Engineer: The target is a DUF7832 domain-containing protein from Paenibacillus, possibly just one domain of it.

Target sequence: MFITWLVKNDLISKQSRKEDVSEIELVKKNEMTGAQIYRRNWDGVLSSKELSDEADAFAREYLNIHNDIYTAVDFTNLLAADLPTIYHVEDSIDNYHKIEPIITKRYQDWMSRNKSNS

Starting binder sequence: SLQEAVEDFLFQQAAAGPDPEDLLKFAKKYNLEGAFDKIMDGKEEKVRNNPNLSDEEKAAVLRVFEQHKAVVREGVEAEQ

Computed backbone of the complex, before any changes:
């Protein structure tokens, strides 16, 4: 779901946006998921090459394994509270709509911290 | 290093969405079936010592690590 959010917010790198135009449009139409681009177009690799510089910095802080607030707090509390594990969460548009506002809030807060008065 | 490979893989799983088949394939590819818990125990120590997390946030992150370990453990057992 985080990759779907990146695509819908145009936070994918300029090169990936040019190379994956058709797939990006399908994700924006809810006909494909960001995870499908990751598996099909990026060969199961998510690196700095696929992200804008800001998105890369944000993702490495928010999804950091030792401080993984995205998975452990936001994803768990919004999508997995009534499920046995996070592995039972479906990659659906309904679930995306539940978590997307929180990802956006976290990104806005991150931008405020990293763009202080400069 | 193998620790860095695990960190990078779990970052990607968080971004793409958790998938037990992907985790198990990763664990088999790197021969982690017996070592995954030990590697994760080292990362849990970093979580416990992270000054930027509340006690509740630490507990939440550690619960996720237990779910990752369970997927690998159960996948290995099912194939034996």
């Amino acid at each position: 779901m985080f990759i779907t959010w990146l695509v819908k917010n145009d936070l994918i790198s300029k090169q990936s946006r040019k190379e994956d135009v058709s797939e990006i449009e399908l994700v924006k139409k809810n006909e494909m998921t960001g995870a499908q681009i990751y598996r099909r177009n990026w060969d199961g690799v998510l690196s700095s090459k696929e992200l804008s510089d800001e998105a890369d910095a944000f993702a490495r802080e928010y999804l950091n394994i030792h401080n993984d607030i995205y998975t452990a707090v936001d994803f768990t509390n919004l999508l997995a509270a009534d499920l046995p594990t996070i592995y039972h969460v479906e990659d659906s548009i309904d679930n995306y709509h539940k978590i997307e506002p929180i990802i956006t809030k976290r990104y806005q807060d991150w931008m405020s911290r990293n763009k202080s008065n400069s | 290093s193998l620790q860095e490979a695990v960190e990078d893989f779990l970052f990607q799983q968080a971004a793409a969405g958790p998938d037990p088949e992907d985790l198990l394939k990763f664990a088999k590819k790197y021969n982690l079936e017996g070592a995954f818990d030990k590697i994760m125990d080292g990362k849990e120590e970093k979580v416990r010592n992270n000054p930027n997390l509340s006690d509740e946030e630490k507990a939440a992150v550690l619960r996720v690590f237990e779910q990752h370990k369970a997927v690998v453990r159960e996948g290995v057992e099912a194939e034996q």

Analyst: Every structure and binding outcome here is a computed prediction, and none comes from an experiment.

Engineer: The first round makes Gln12Arg and Asp22Glu in the binder. What happens?

Analyst: Predicted binding is about the same, so the starting design remains the parent. Arg12 keeps glutamine's hydrogen bond to target Tyr38 and trades a bond to the target backbone at Leu46 for one at Gly44. Glu22 loses the salt bridge to target Arg39, while binder Gln13 gains a hydrogen bond to target Tyr87. Gains and losses may cancel.

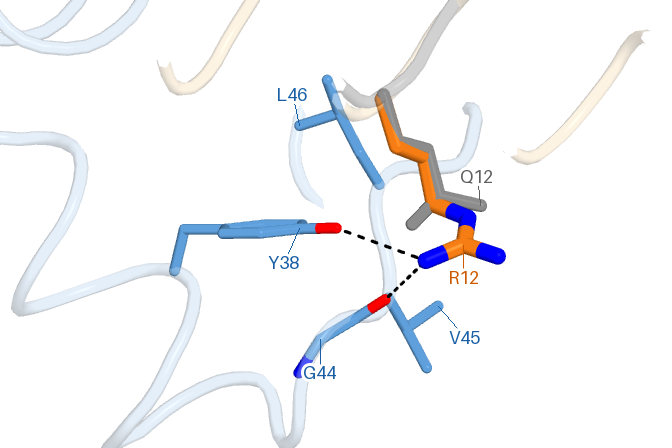
Gln12Arg beside target Tyr38, Gly44, Val45 and Leu46, with the old side chain gray, the new one orange and target residues blue. In every panel, a dashed line is a polar contact in that particular model; the text goes by what most predictions agree on, which may be fewer bonds.

Engineer: What about Phe11Tyr with Val71Ala?

Analyst: That is a poorer predicted binder. In the first helix, Tyr11 meets the same target residues as phenylalanine: Leu46, Ala59, Arg60 and Leu63. Its hydroxyl may suit this largely nonpolar pocket badly. Alternatively, the smaller Ala71 in the fourth helix may cover target Tyr87 less well.

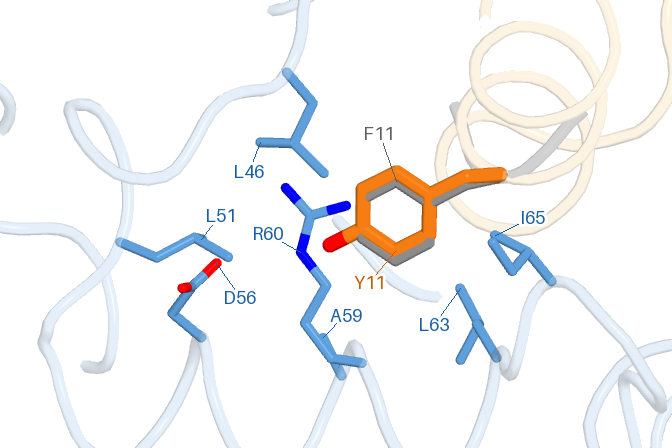
Phe11Tyr among target Leu46, Ala59, Arg60 and Leu63.

Engineer: And Phe11Leu, Ala16Leu, Val47Ile and Phe65Val together?

Analyst: Predicted binding is weaker. Leu11 keeps target Leu63 but shifts from the rest of the pocket toward Asn64 and Ile65. Binder positions 47 and 65 lose hold of target His66 and Ile65, respectively. Leu16 adds target Ile3, apparently too little to compensate.

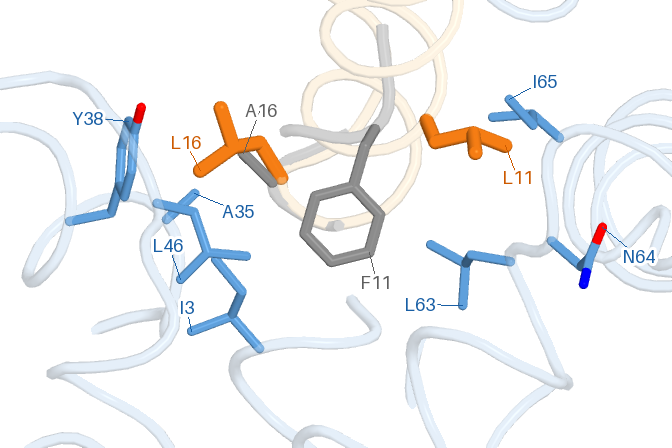
Phe11Leu and Ala16Leu with target Ile3, Tyr38, Leu46, Leu63, Asn64 and Ile65.

Engineer: How do Asp37Gly and Val61Ile fare?

Analyst: The pair is superior by the score, and this design becomes the parent. In the fourth helix, Val61 rests against target Ala72, and the larger isoleucine also reaches Asn67 and Asp68. Filling that space is a plausible reason, although position 37, which has no stable target contact either way, could contribute indirectly.

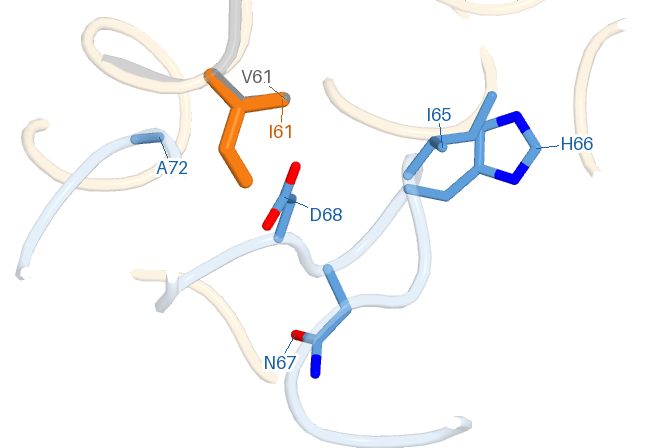
Val61Ile near target Asn67, Asp68 and Ala72.

Engineer: What comes of Phe11Tyr, Leu53Phe, Val64Ala and Val71Ala?

Analyst: This is expected to be a far weaker binder. Its placement on the target is too uncertain to describe new contacts. In the parent, Leu53 meets target Asn67 and Val64 meets Thr71 and Ala72. Disturbing those while repeating the earlier unfavorable pair may remove too much support.

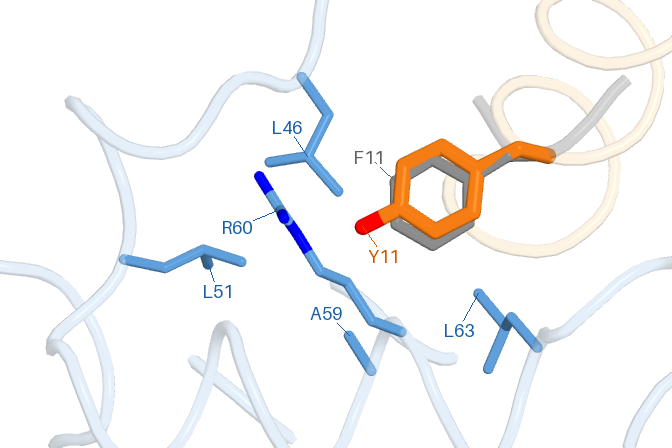
Phe11Tyr with target Leu46, Ala59, Arg60 and Leu63.

Engineer: Suppose the changes are Pro20Lys and Lys43Phe?

Analyst: The design is roughly level by the score, and the parent stays. Lys20, at the start of the second helix, lies against target Tyr87 as proline does. Phe43, in the third helix, retains lysine's contacts with target Ile65 and His66. Both sites seem to tolerate quite different side chains.

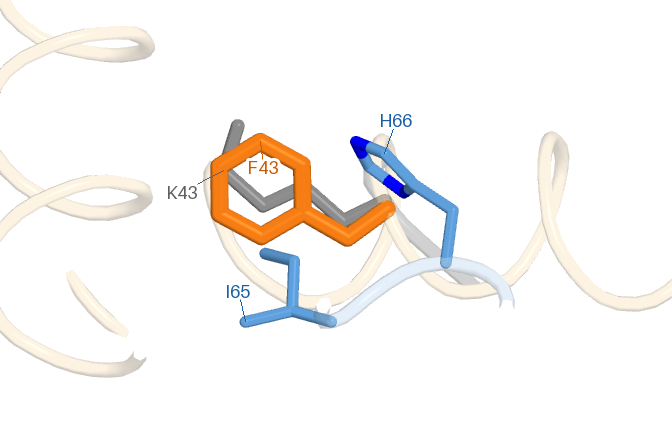
Lys43Phe beside target Ile65 and His66.

Engineer: What do Ala16Phe, Gly17Trp, Asn50Thr and Glu57Gln do?

Analyst: They make predicted binding much weaker. The new rings find more target surface, Phe16 adding Ile3 and Leu46, and Trp17 reaching Met1, Phe75 and the stretch from Val89 to Asp91. But Thr50 loses the hydrogen bond to the backbone of target His66, and Gln57 only grazes target Ile69. Replacing a loop glycine may also strain the binder.

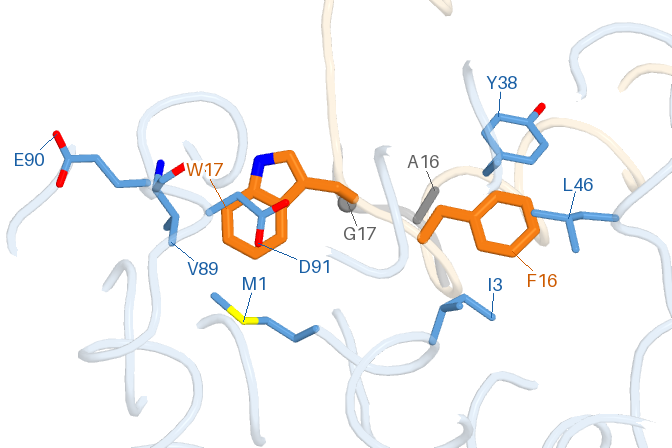
Ala16Phe and Gly17Trp near target Met1, Ile3, Tyr38, Leu46 and Asp91.

Engineer: Next come Gln3Pro, Gln12Asn, Pro20Lys and Lys38Asp.

Analyst: The result is a better predicted binder, and all four carry forward in the new parent. The shorter Asn12 gives up the hydrogen bond to target Tyr38 but still nestles against it and bonds to the backbone of target Leu46. Lys20 stays on target Tyr87, binder positions 3 and 38 make no lasting contact, and binder Gln67 gains packing with target Ile86. These contacts don't clearly explain the improvement.

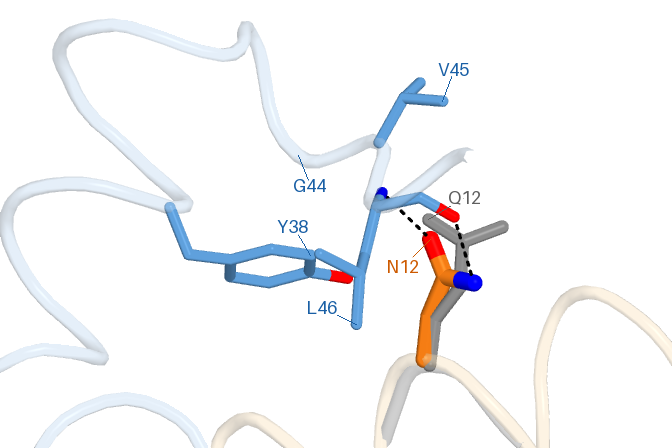
Gln12Asn beside target Tyr38, Gly44, Val45 and Leu46.

Engineer: How about Asp22Ile with Phe65Trp?

Analyst: That is inferior by the score. Ile22 cannot form aspartate's salt bridge to target Arg39, while Trp65 keeps target Ile65 and adds His66. The first round lost that bridge with no net cost, so the nonpolar replacement or tryptophan's bulk may matter more.

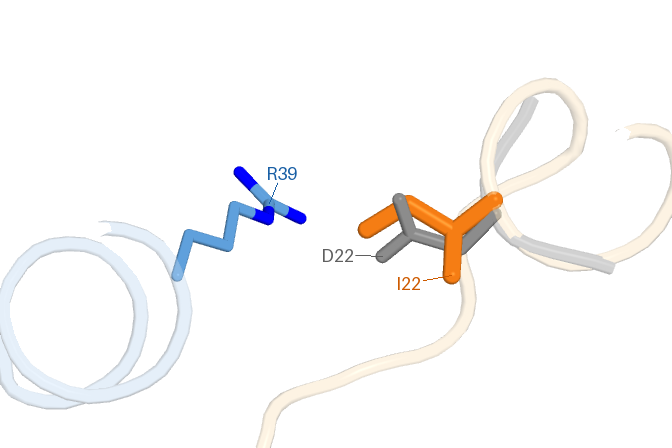
Asp22Ile beside target Arg39.

Engineer: And Asp19Trp, Asn50Tyr, Phe65Ala and Gln67Ile?

Analyst: Predicted binding is far weaker, and no reliable arrangement of the complex emerges. The replaced residues supply a salt bridge to target Arg39, hydrogen bonds to the target backbone at His66 and Ile86, and a ring against target Ile65. Losing them together probably leaves the binder poorly anchored.

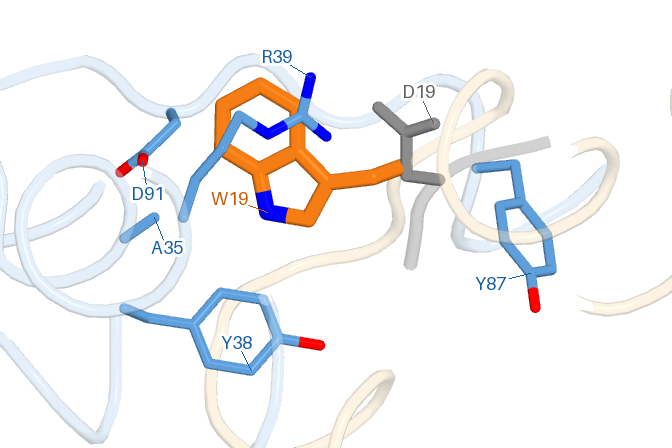
Asp19Trp with target Tyr38, Arg39 and Tyr87.

Engineer: What follows from Leu10Val, Ala14Tyr, Asp19Glu and Leu23Tyr?

Analyst: The design is expected to be a weaker binder. Val10 keeps target Ile65, Tyr14 extends to target Asp68 and Thr71, and Tyr23 settles against target Tyr87. Yet Glu19 loses the bridge to target Arg39 despite keeping its charge, and binder Pro18 slips off target Phe75. The added bulk may displace existing contacts.

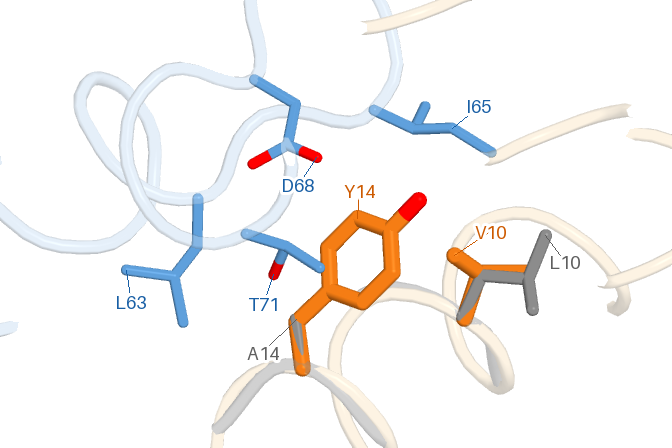
Ala14Tyr and Leu10Val with target Leu63, Ile65, Asp68 and Thr71.

Engineer: What about Glu7Tyr and Ile61Leu?

Analyst: They give a poorer predicted binder. Leu61 has the same target neighbors as isoleucine, but Tyr7 loses glutamate's contacts with target Ile65 and His66. Binder Leu10, Val47 and Asn50 also lose their contacts with that target loop, suggesting that one change or both loosen the grip there.

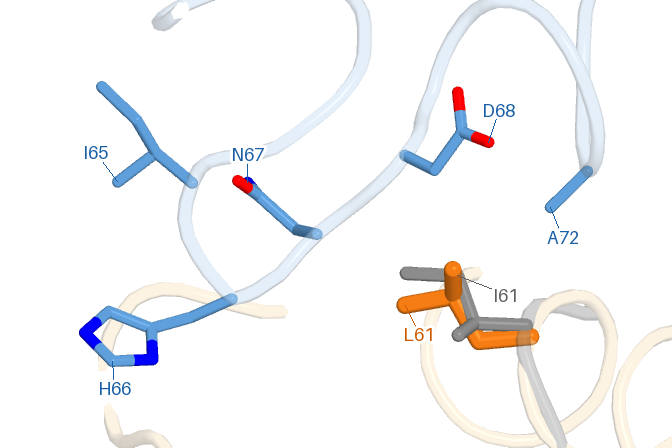
Ile61Leu near target Asn67, Asp68 and Ala72.

Engineer: How do Lys20Arg, Asp22Gln, Lys43Glu and Ala60Thr compare?

Analyst: Predicted binding is weaker. Glu43 gains a hydrogen bond to target His66, while Arg20 and Thr60 keep target Tyr87 and Ala72, respectively. Neutral Gln22 cannot bridge to target Arg39, and binder Phe11 loses target Leu46. The losses may outweigh the new bond.

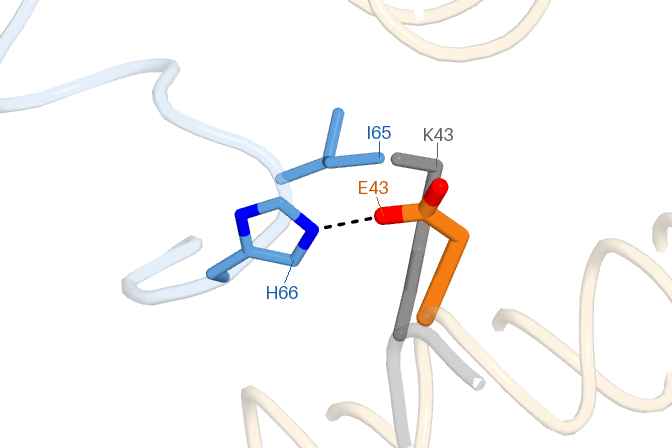
Lys43Glu beside target Ile65 and His66.

Engineer: And Asn12Asp with Leu53Met?

Analyst: This pair is inferior by the score, although both residues keep their contacts. Binder Asn50 does lose its bond to the backbone of target His66. A charge beside target Tyr38 and Leu46 might be costly, but the earlier design with arginine here held level, so the cause is unclear.

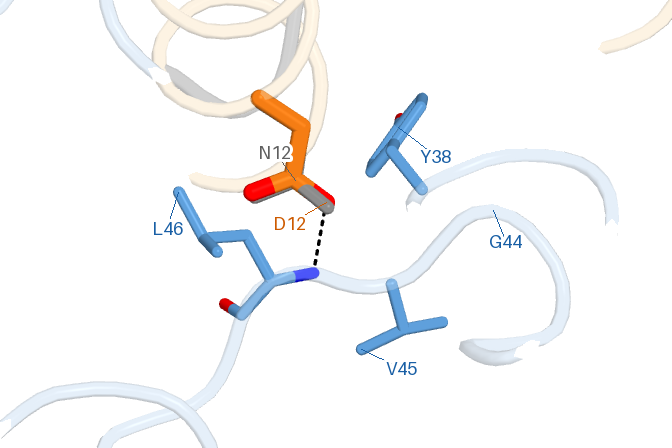
Asn12Asp beside target Tyr38, Val45 and Leu46.

Engineer: What happens with Asn12Leu and Asp19Val?

Analyst: That is expected to be a weaker binder. Leu12 lies along target Gly44, Val45 and Leu46, but its side chain cannot hydrogen bond to their backbone. Val19 gives up the salt bridge to target Arg39. Both sites probably prefer polar partners, though the effects can't be separated.

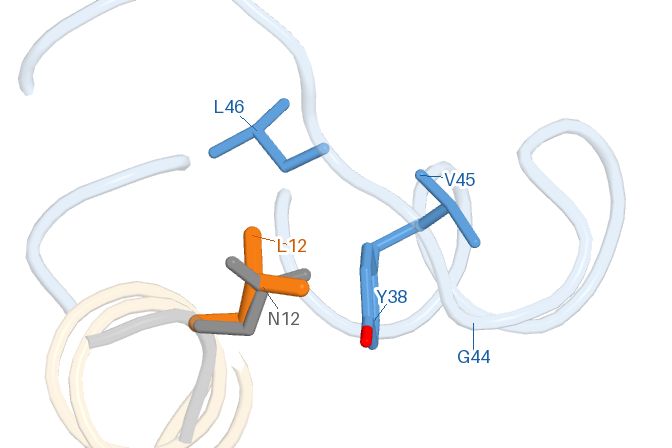
Asn12Leu near target Tyr38, Gly44, Val45 and Leu46.

Engineer: What about Ala15Pro and Ala16Pro?

Analyst: The design is a poorer predicted binder. Ala15, near the end of the first helix, forms backbone hydrogen bonds with target Phe2 and Ile3, and Pro15 loses them. Proline has no backbone NH and distorts helices, which likely explains this. Pro16 keeps target Tyr38 and adds Ile3, but binder Glu7 lets go of target Ile65 and His66.

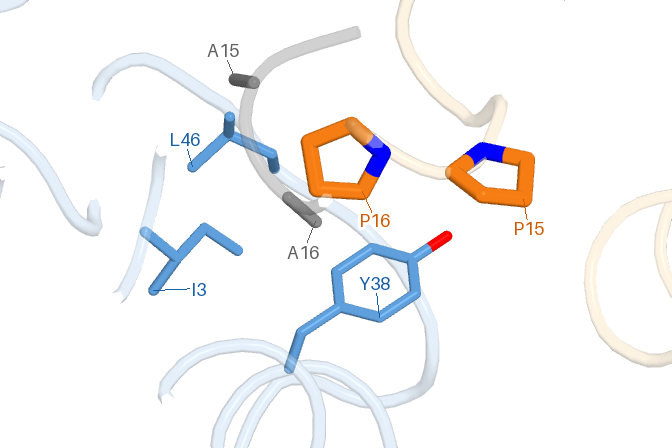
Ala15Pro and Ala16Pro near target Ile3, Tyr38 and Leu46, with the old binder laid onto the new pose.

Engineer: And Lys20Arg with Asn52Glu?

Analyst: Predicted binding is essentially unchanged, so the parent stays. Arg20 rests on target Tyr87 as lysine does. Asn52, in a binder loop, only brushes target Asn67, so glutamate's lack of contact probably costs little.

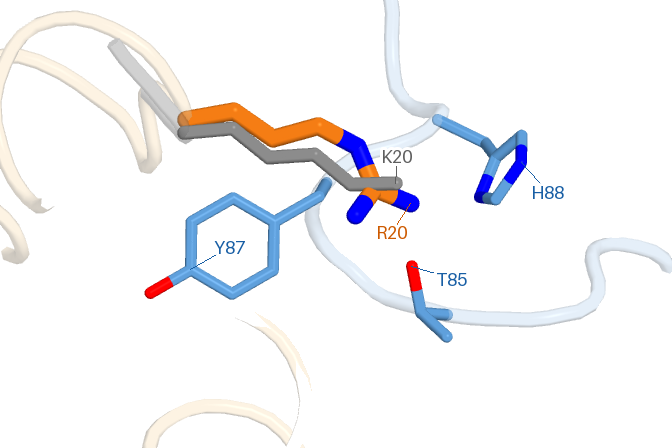
Lys20Arg near target Thr85, Tyr87 and His88.

Engineer: What do Phe11Trp, Ala15Gly, Ile61Tyr and Gln67Met give?

Analyst: A much poorer predicted binder. Trp11 loses target Leu46 and Arg60, and Gly15 retains only its backbone bond to target Ile3. Tyr61 bonds to the backbone of target Asp68 but leaves Asn67, while Met67 loses the hydrogen bond to target Ile86. The larger rings may fit badly, though no single change can be blamed.

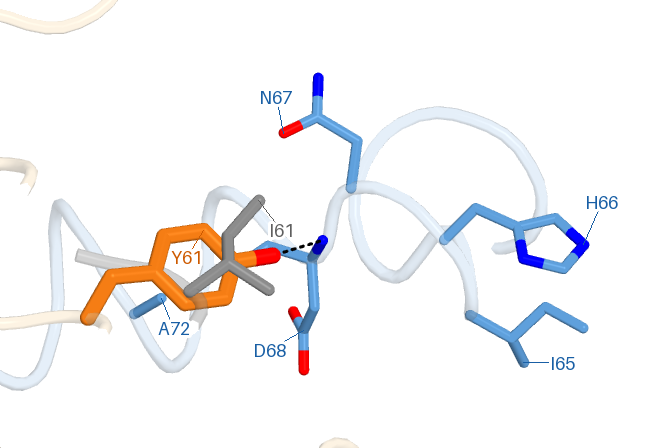
Ile61Tyr near target Asn67, Asp68 and Ala72.

Engineer: Which design comes out best overall?

Analyst: The parent from the eighth round, carrying Gln3Pro, Gln12Asn, Pro20Lys, Asp37Gly, Lys38Asp and Val61Ile. Its predicted binding is far stronger than the starting design's, and its interface is modelled with confidence.

Final binder sequence: SLPEAVEDFLFNQAAAGPDKEDLLKFAKKYNLEGAFGDIMDGKEEKVRNNPNLSDEEKAAILRVFEQHKAVVREGVEAEQ

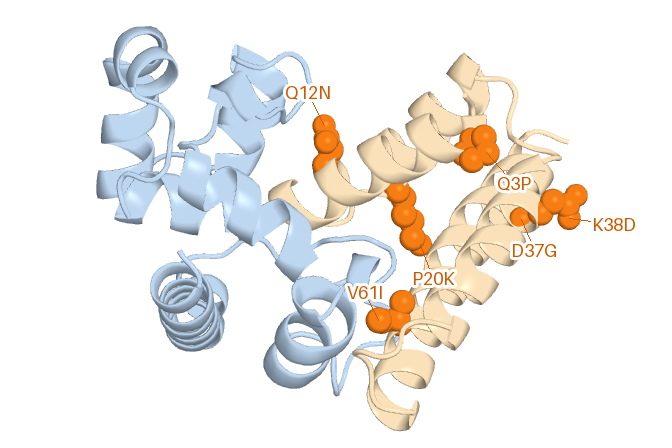
The whole final complex, with the target pale blue, the binder pale orange and side chains that differ from the start as orange spheres.

Engineer: So what does this target want from a binder?

Analyst: Every round combines changes, so preferences at single positions are inferences. In the first helix, the predictions favor phenylalanine at 11 for the pocket around target Leu46 and Leu63, a neutral polar residue such as asparagine at 12 to bond with the target backbone, and alanine at 15 against target Phe2 and Ile3. They favor aspartate facing target Arg39, more consistently at 19 than at 22.

They also favor keeping the target loop around Ile65 and His66 held by binder Glu7, Leu10, Val47, Asn50 and Phe65. In the fourth helix, midsized nonpolar Ile61 and Val64 suit the surface around target Ala72, and Gln67 offers a hydrogen bond to the backbone of target Ile86. Binder Pro18, His68 and Val71 cover target Tyr87, while positions 20, 43 and 52 look tolerant.

The predictions argue against proline at 15 and 16, against trading the polar anchors for nonpolar side chains, and against crowding positions 14, 16, 17 and 61 with large rings, since extra contacts often come with losses elsewhere.